# Fitting a minibinder to a TetR-family regulator

The target is a TetR-family transcriptional regulator from Bacteroidota, possibly just one domain of it: MQNKIKLRDRIIGVASDLFHRQGYNQTGVNQIIAEADIAYASLYNNFSSKNDLLIAYLEKQSVDFFDRFDSFSKGISKPKEKLFKLIDYRVELQKPDFLGCPFTKIIAEIGTADSKVHRIVEQHKDKQRKHLYELLMQIECTDLLDKRVLSDSLFLMIEGATVNSTVSRNFAPIENVRNFLMKIII

The starting binder has 66 residues: MSERELIDAVLALLGRQLRKKEDPRNSKFTEEQLREFAREFVREHPGYDEEDVFEIFRDIHDRWAR

Computed backbone of the complex, before any changes:
């Protein structure tokens, strides 16, 4: 195995865990350098600011979301199976602590004033919507709803289910989306 | 010293002060504390202007401690 972890990737990994678990504003530079076991100068040499680190975190989370789904759904070519595998994936993402969506949480915490942060979140959600629409266009449904309306509605159901799973601390909200799909997909 | 060496020395001083904090989530310093760090820095590195050094401490602090 020739893989090695770059210092930059280790810093992003530490920050990712802290930002997702305890929040961006609640994560201080002292905590990051202690958990990464580095000097402040090493952090500063990789990132000019906490905001730059936040941007790197979100960019990596977006890439990882789709890459991990591709791995999770490897070998599944039938669109109907892939759609239900996407629901399985959303369940897996909440294990073990039901932390919710990192993108939704960052926007809720810091708002939309930072245009680059907002654009990354927007683009990530757009990519999820596009992927869902493309799957649904290949699937027969019992309902005669327009597929764009259905895909947009299903995306909102998944988003709401993710938020509610952080409240209930169980998978029932996400399983309700699966049950809905079982009623409408042929 | 070079700009890089100056920044590294400021970061070393800030790192020492962060290690003194009891709460690891607290990375904030007051303006008065940053001015004291600048005075300490100038004592250790004669030839620098205290206000110029304070501005460097404040800039780094503003980027990371918000």
């Amino acid at each position: 195995m020739q893989n090695k972890i770059k210092l930059r990737d280790r810093i992003i990994g530490v920050a990712s865990d802290l930002f997702h678990r305890q929040g961006y504003n609640q994560t201080g530079v002292n905590q990051i350098i202690a958990e990464a076991d580095i000097a402040y100068a090493s952090l500063y040499n990789n990132f000019s600011s906490k905001n730059d680190l936040l941007i790197a975190y979100l960019e990596k989370q977006s890439v990882d979301f789709f890459d991990r789904f591709d791995s999770f759904s490897k070998g599944i070519s039938k669109p109907k199976e892939k759609l239900f595998k996407l629901i399985d994936y959303r369940v897996e993402l909440q294990k073990p602590d039901f932390l919710g969506c990192p993108f939704t949480k960052i926007i809720a915490e810091i708002g939309t004033a930072d245009s680059k942060v907002h654009r990354i979140v927007e683009q990530h959600k757009d990519k999820q919507r596009k992927h869902l629409y493309e799957l649904l266009m290949q699937i027969e449904c019992t309902d005669l709803l327009d597929k764009r309306v259905l895909s947009d509605s299903l995306f909102l159901m998944i988003e709401g289910a993710t938020v509610n799973s952080t409240v209930s601390r169980n998978f029932a909200p996400i399983e309700n989306v699966r049950n809905f799909l079982m009623k409408i997909i042929i | 010293m070079s700009e890089r060496e100056l920044i590294d020395a400021v970061l070393a001083l800030l790192g020492r002060q962060l290690r003194k904090k009891e709460d690891p989530r607290n990375s904030k310093f007051t303006e008065e504390q940053l001015r004291e760090f600048a005075r300490e820095f100038v004592r250790e590195h004669p030839g620098y202007d205290e206000e110029d050094v304070f501005e460097i401490f404040r800039d780094i602090h503003d980027r990371w401690a918000r």

The site spans target residues Q22 to K50, a stretch of helices and loops offering both greasy side chains and polar groups. At the start, the binder's first helix lays I7, L11, L14 and L18 along a surface that includes the target's Y40 and Y44. The following binder loop runs past target Q22 and G28 to N30, while the third helix reaches the region around target S49.

Every structure and outcome here is computed, and none has been measured. Each candidate is compared with the parent, the best design up to that point.

## W64→F

Is W64→F likely to harm binding? No, it is likely beneficial, and this candidate becomes the parent.

In the binder's third helix, W64 lies among target V29, Y40, L43 and F47 and hydrogen-bonds to the backbone of S48. Phenylalanine gives up that bond and the contacts with K50 and L53, but keeps the hydrophobic neighbours and adds Y44. Binder I60 also reaches Y44, while L18 loses V29. The smaller side chain may let the helix settle more comfortably.

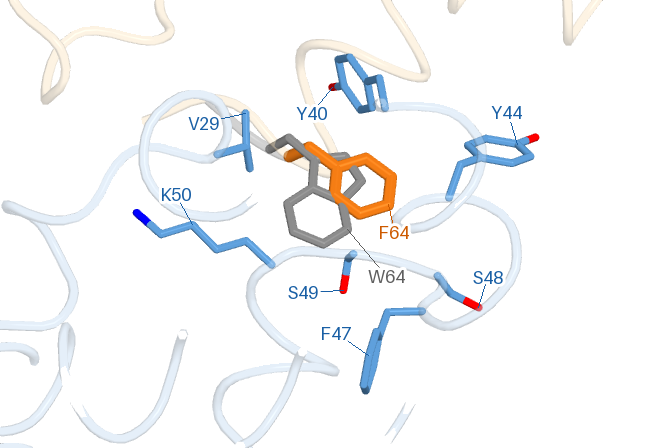
W64→F beside target V29, Y40, Y44 and F47, with the old side chain gray, the new one orange and target residues blue. The close-ups each come from a single predicted structure, whose polar contacts are dashed; the text goes by what most predictions agree on, which may be fewer bonds.

## K21→W

How would K21→W change engagement with the target? The prediction leaves it about the same, so the parent stands.

This binder loop position only grazes target N30 with either side chain, and binder R25 loses its packing against Q22. A large ring probably gains little with so little surface to rest on.

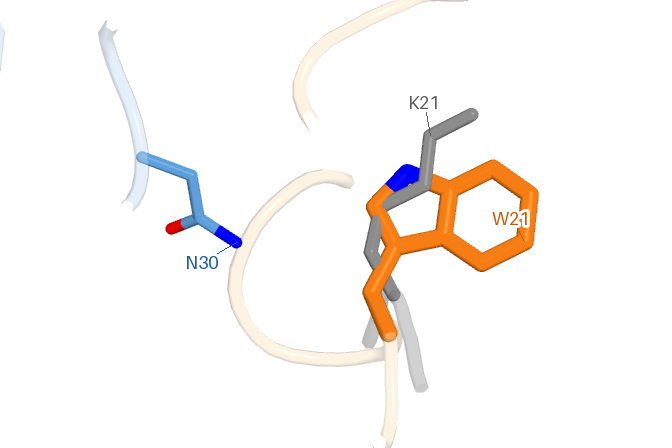
K21→W near target N30.

## D23→L

Which way does D23→L shift affinity? Sharply downward, by prediction, and the replacement is dropped.

Binder D23, in the same loop, only brushes target N30, yet with leucine the binder cannot be placed reliably on the target. So faint a contact doesn't explain this. Aspartate often stabilizes turns, and it may help shape this one.

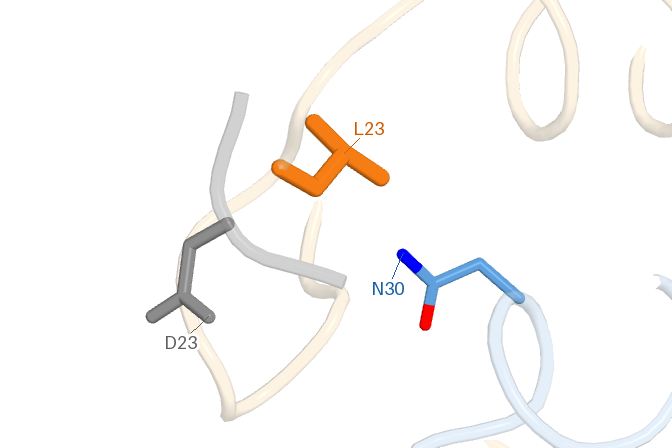
D23→L near target N30.

## E3→R and N26→D

Would E3→R with N26→D make a stronger or a weaker binder? Stronger, the prediction suggests, and both replacements carry forward.

Position 3, in the first helix, has no lasting target contact before or after. Loop residue 26 keeps its backbone hydrogen bond to target N30. Binder S27 gains contact with V29, while R25 lets go of Q22. These shifts don't clearly explain the gain, and neither replacement can be credited alone.

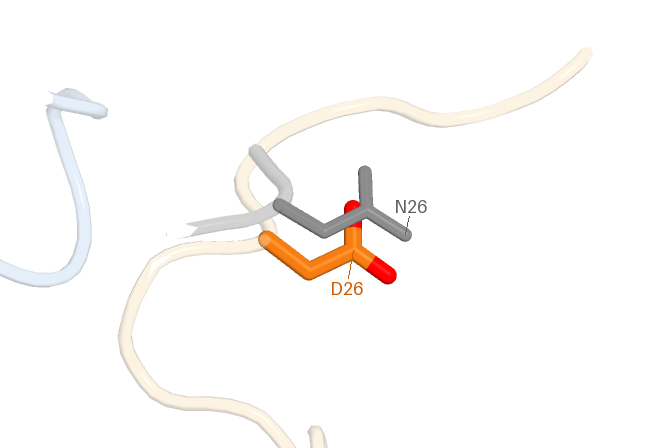
N26→D, with no target residue close enough to be drawn.

## G15→Q

Does G15→Q improve binding, or is it a liability? It is predicted to improve binding, giving a new parent.

Glycine 15, in the first helix, scarcely meets target Y40. Glutamine reaches across to lie against I33, A39 and Y40, and hydrogen-bonds to the backbone of I38 and Y40. Binder R25 regains its bond to Q22, though S27 loses its packing with V29. Glutamine seems well matched here, with a carbon stem to cover surface and an amide tip to pair with exposed backbone.

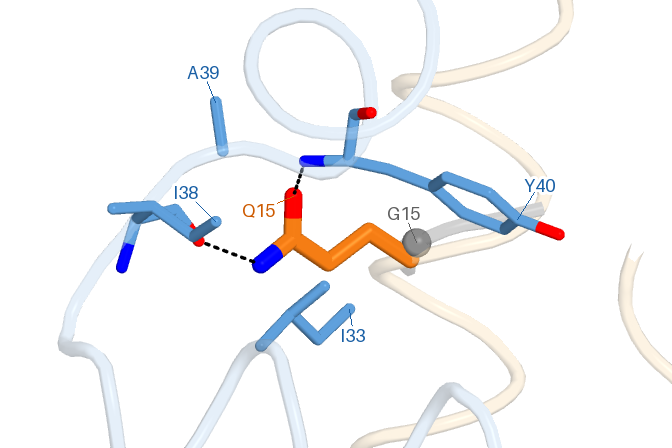
G15→Q beside target I33, I38, A39 and Y40.

## D26→W

What happens to binding with D26→W? It likely falls a long way, so aspartate stays.

The backbone bond from binder residue 26 to target N30 survives, and binder P24 adds another, so the contacts don't account for the drop. The loop may be ill suited to a bulky, uncharged ring here.

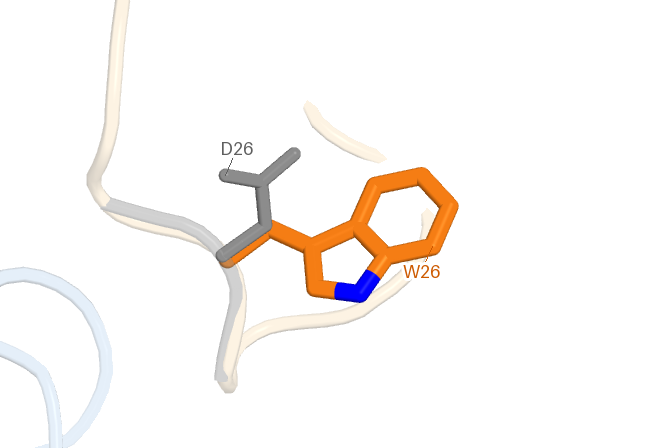
D26→W, with no target residue near enough to show.

## L11→W

Is L11→W likely to be harmful? Yes, it is predicted to be very harmful, and it is discarded.

In the first helix, L11 nestles against target Y40, A41 and Y44. Tryptophan instead meets V29, N30 and Y40, hydrogen-bonding to N30, and the binder shifts position. Binder R4 and I7 find new contacts, but L14 leaves Y40, and Q15 loses both I33 and its bond to I38. The ring appears too large for leucine's place.

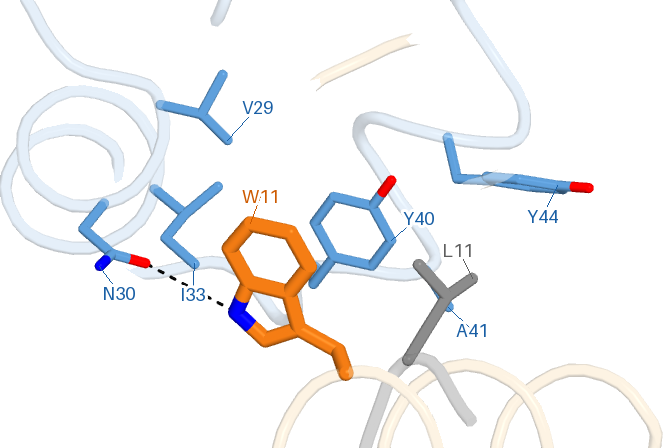
L11→W among target V29, N30, Y40, A41 and Y44.

## L11→F

How would L11→F change engagement? It is expected to weaken it greatly, so leucine remains.

Phenylalanine touches the same target residues as leucine: Y40, A41 and Y44. The losses lie elsewhere. Binder P24 and D26 lose their backbone bonds to Q31 and N30, and F64 loses F47. Even this smaller ring may disturb the fit across the interface.

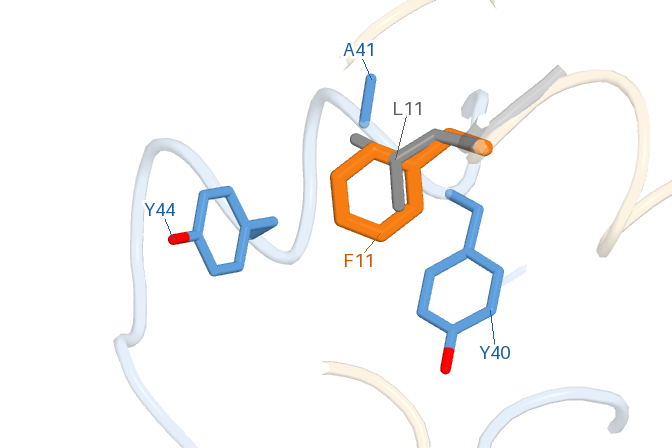
L11→F against target Y40, A41 and Y44.

## D26→E

In which direction does D26→E move affinity? Neither, as computed, and the parent is kept.

Glutamate preserves the backbone bond to target N30, while binder P24 trades its bond to Q31 for one to N30. Since glutamate is tolerated and tryptophan is not, charge or polarity may matter more here than exact length.

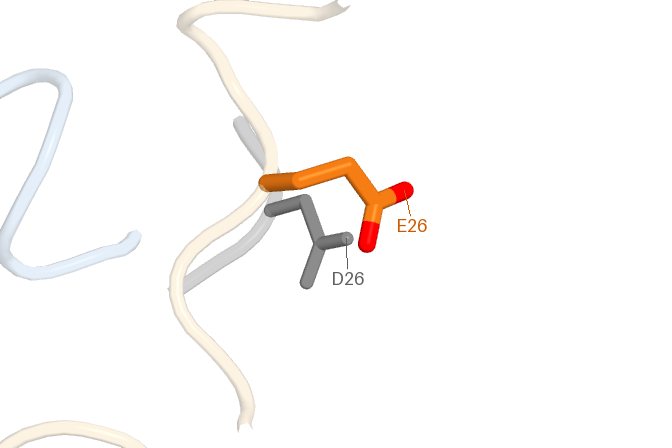
D26→E, with no target residue within drawing range.

## Q15→F

Would Q15→F make a stronger or a weaker candidate? Much weaker in predicted binding, so glutamine stays.

Phenylalanine still covers target I33, A39 and Y40, and binder S27 regains V29. But the ring cannot make glutamine's hydrogen bonds to the I38 and Y40 backbone. Covering those polar groups without pairing them probably costs more than the packing repays.

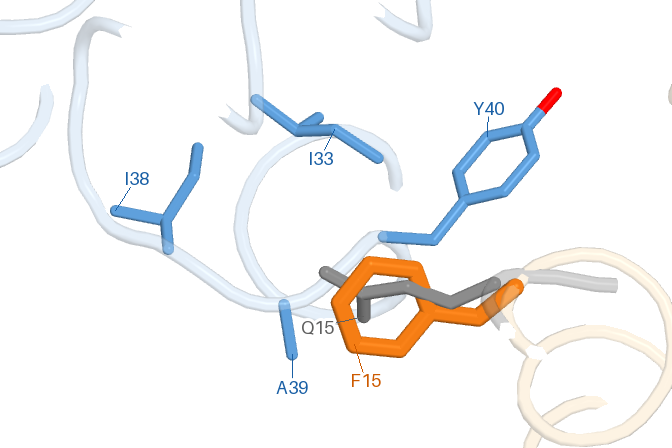
Q15→F beside target I33, I38, A39 and Y40.

## V42→L

Is V42→L an improvement or a liability? Neither: it is predicted to be neutral and is not adopted.

Position 42 sits in the binder's second helix, where neither side chain makes sustained contact with the target. A mild hydrophobic swap there plausibly leaves the interface alone.

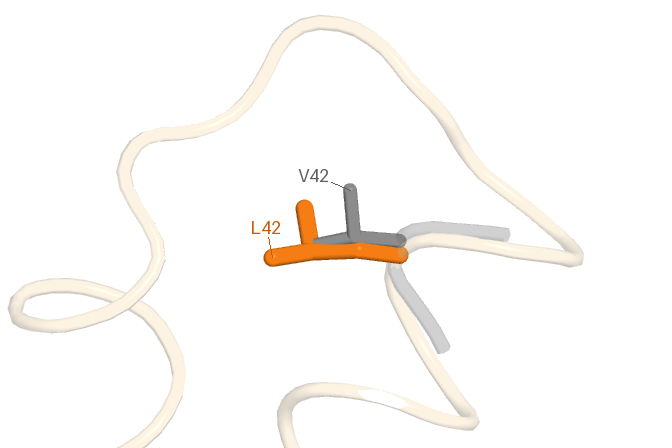
V42→L, with no target residue close enough to appear.

## L18→A and P24→L

What happens to binding with L18→A and P24→L together? It likely goes down, and the parent holds.

Binder L18, in the first helix, rests against target N30 and Y40 and makes a backbone hydrogen bond to N30. Alanine keeps only the N30 packing. In the loop, L24 retains proline's backbone bond to Q31 and adds packing there. The losses at 18 look the likelier cause, though this pair alone cannot settle it.

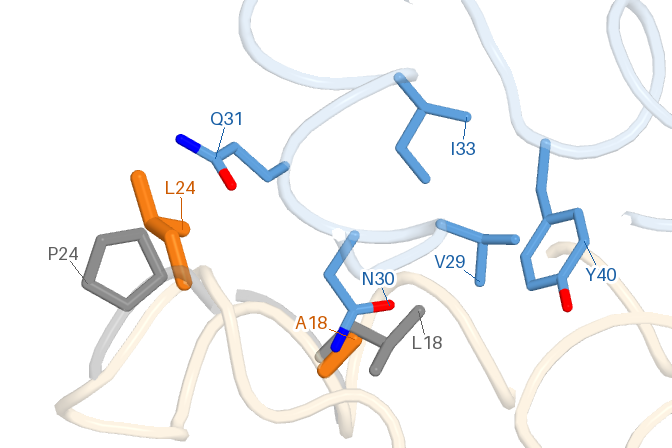
L18→A and P24→L near target N30, Q31 and Y40.

## F64→M

Is F64→M likely to hurt binding? No, it is likely neutral, and phenylalanine is retained.

Methionine keeps all of phenylalanine's target neighbours except F47. Binder I60 loses Y40, while P24 gains a backbone bond to N30. This spot seems to need moderate hydrophobic bulk, with or without a ring.

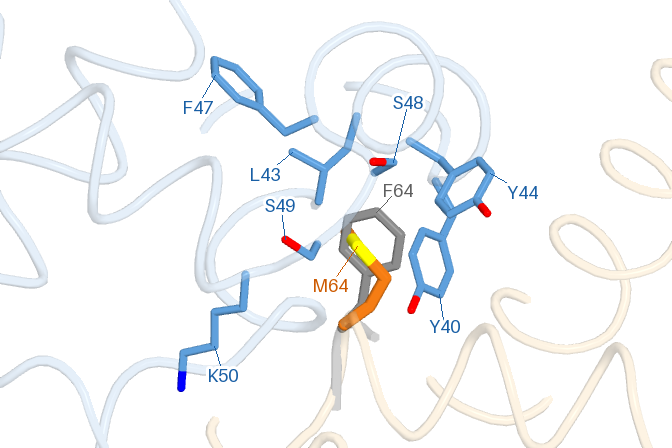
F64→M among target Y40, L43, Y44 and F47.

## L14→F and Q15→V

How would L14→F with Q15→V alter engagement? It is predicted to weaken it severely, and neither is kept.

In the parent's first helix, L14 touches target Y40 and Q15 bonds to the I38 and Y40 backbone. The candidate has no dependable placement, so its contacts cannot be read. Valine lacks glutamine's amide and phenylalanine may crowd Y40, but their effects cannot be separated.

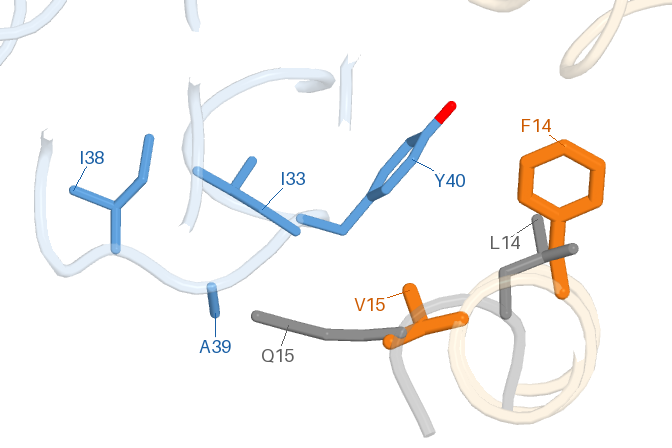
L14→F and Q15→V near target I33, I38, A39 and Y40.

## P24→L

Which way does P24→L alone shift affinity? It likely stays level, leaving the parent in place.

Leucine keeps the binder loop's backbone bond to target Q31 and adds packing against N30, Q31 and A34, without evident benefit. This points to L18→A as the costly half of the earlier pair.

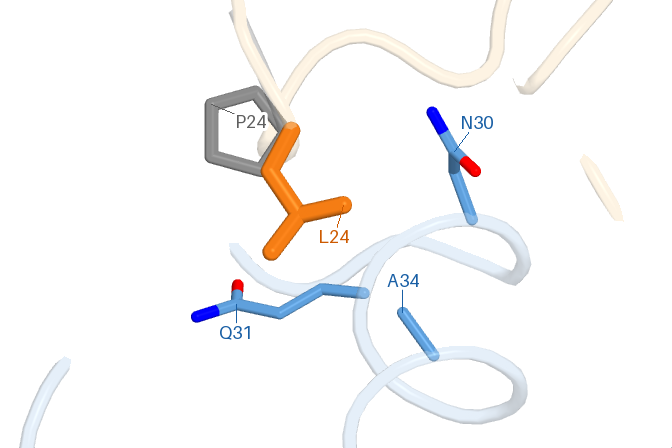
P24→L beside target N30, Q31 and A34.

## What this target wants

The best design carries E3→R, G15→Q, N26→D and W64→F: MSRRELIDAVLALLQRQLRKKEDPRDSKFTEEQLREFAREFVREHPGYDEEDVFEIFRDIHDRFAR

It is predicted to bind far better than the starting design, with a confidently modelled interface.

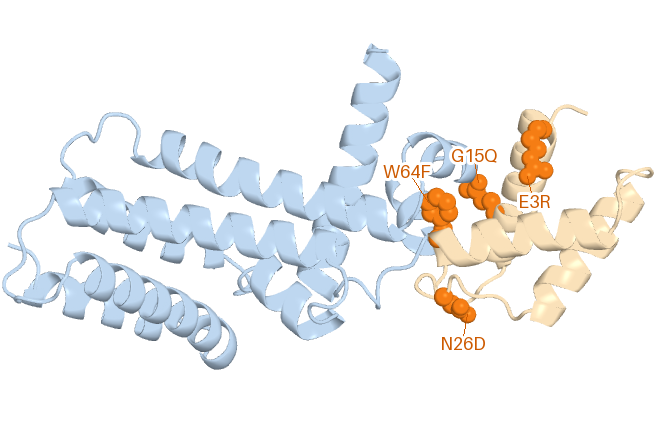
The final complex, with the target pale blue, the binder pale orange and the side chains that differ from the start as orange spheres.

The predictions favor hydrophobic cover for the target's Y40 and Y44, supplied by binder I7, L11, L14, L18, I60 and F64. Size matters: leucine is preferred to aromatic rings at 11 and apparently to alanine at 18, while 64 takes phenylalanine or methionine, with tryptophan less favored. At 15 they favor glutamine, whose amide pairs with the backbone of target I38 and Y40.

The binder loop holds target V29 to Q31 largely through hydrogen bonds involving backbone atoms at P24, D26 and S27, while R25 bonds to Q22 and, from the third helix, R63 bonds to Y44, S48 and K50. In the loop, the predictions favor aspartate at 23 and either acidic residue at 26. Extra hydrophobic bulk brings no predicted gain at 21 or 24, and leucine at 23, tryptophan at 26 and phenylalanine at 15 are best avoided.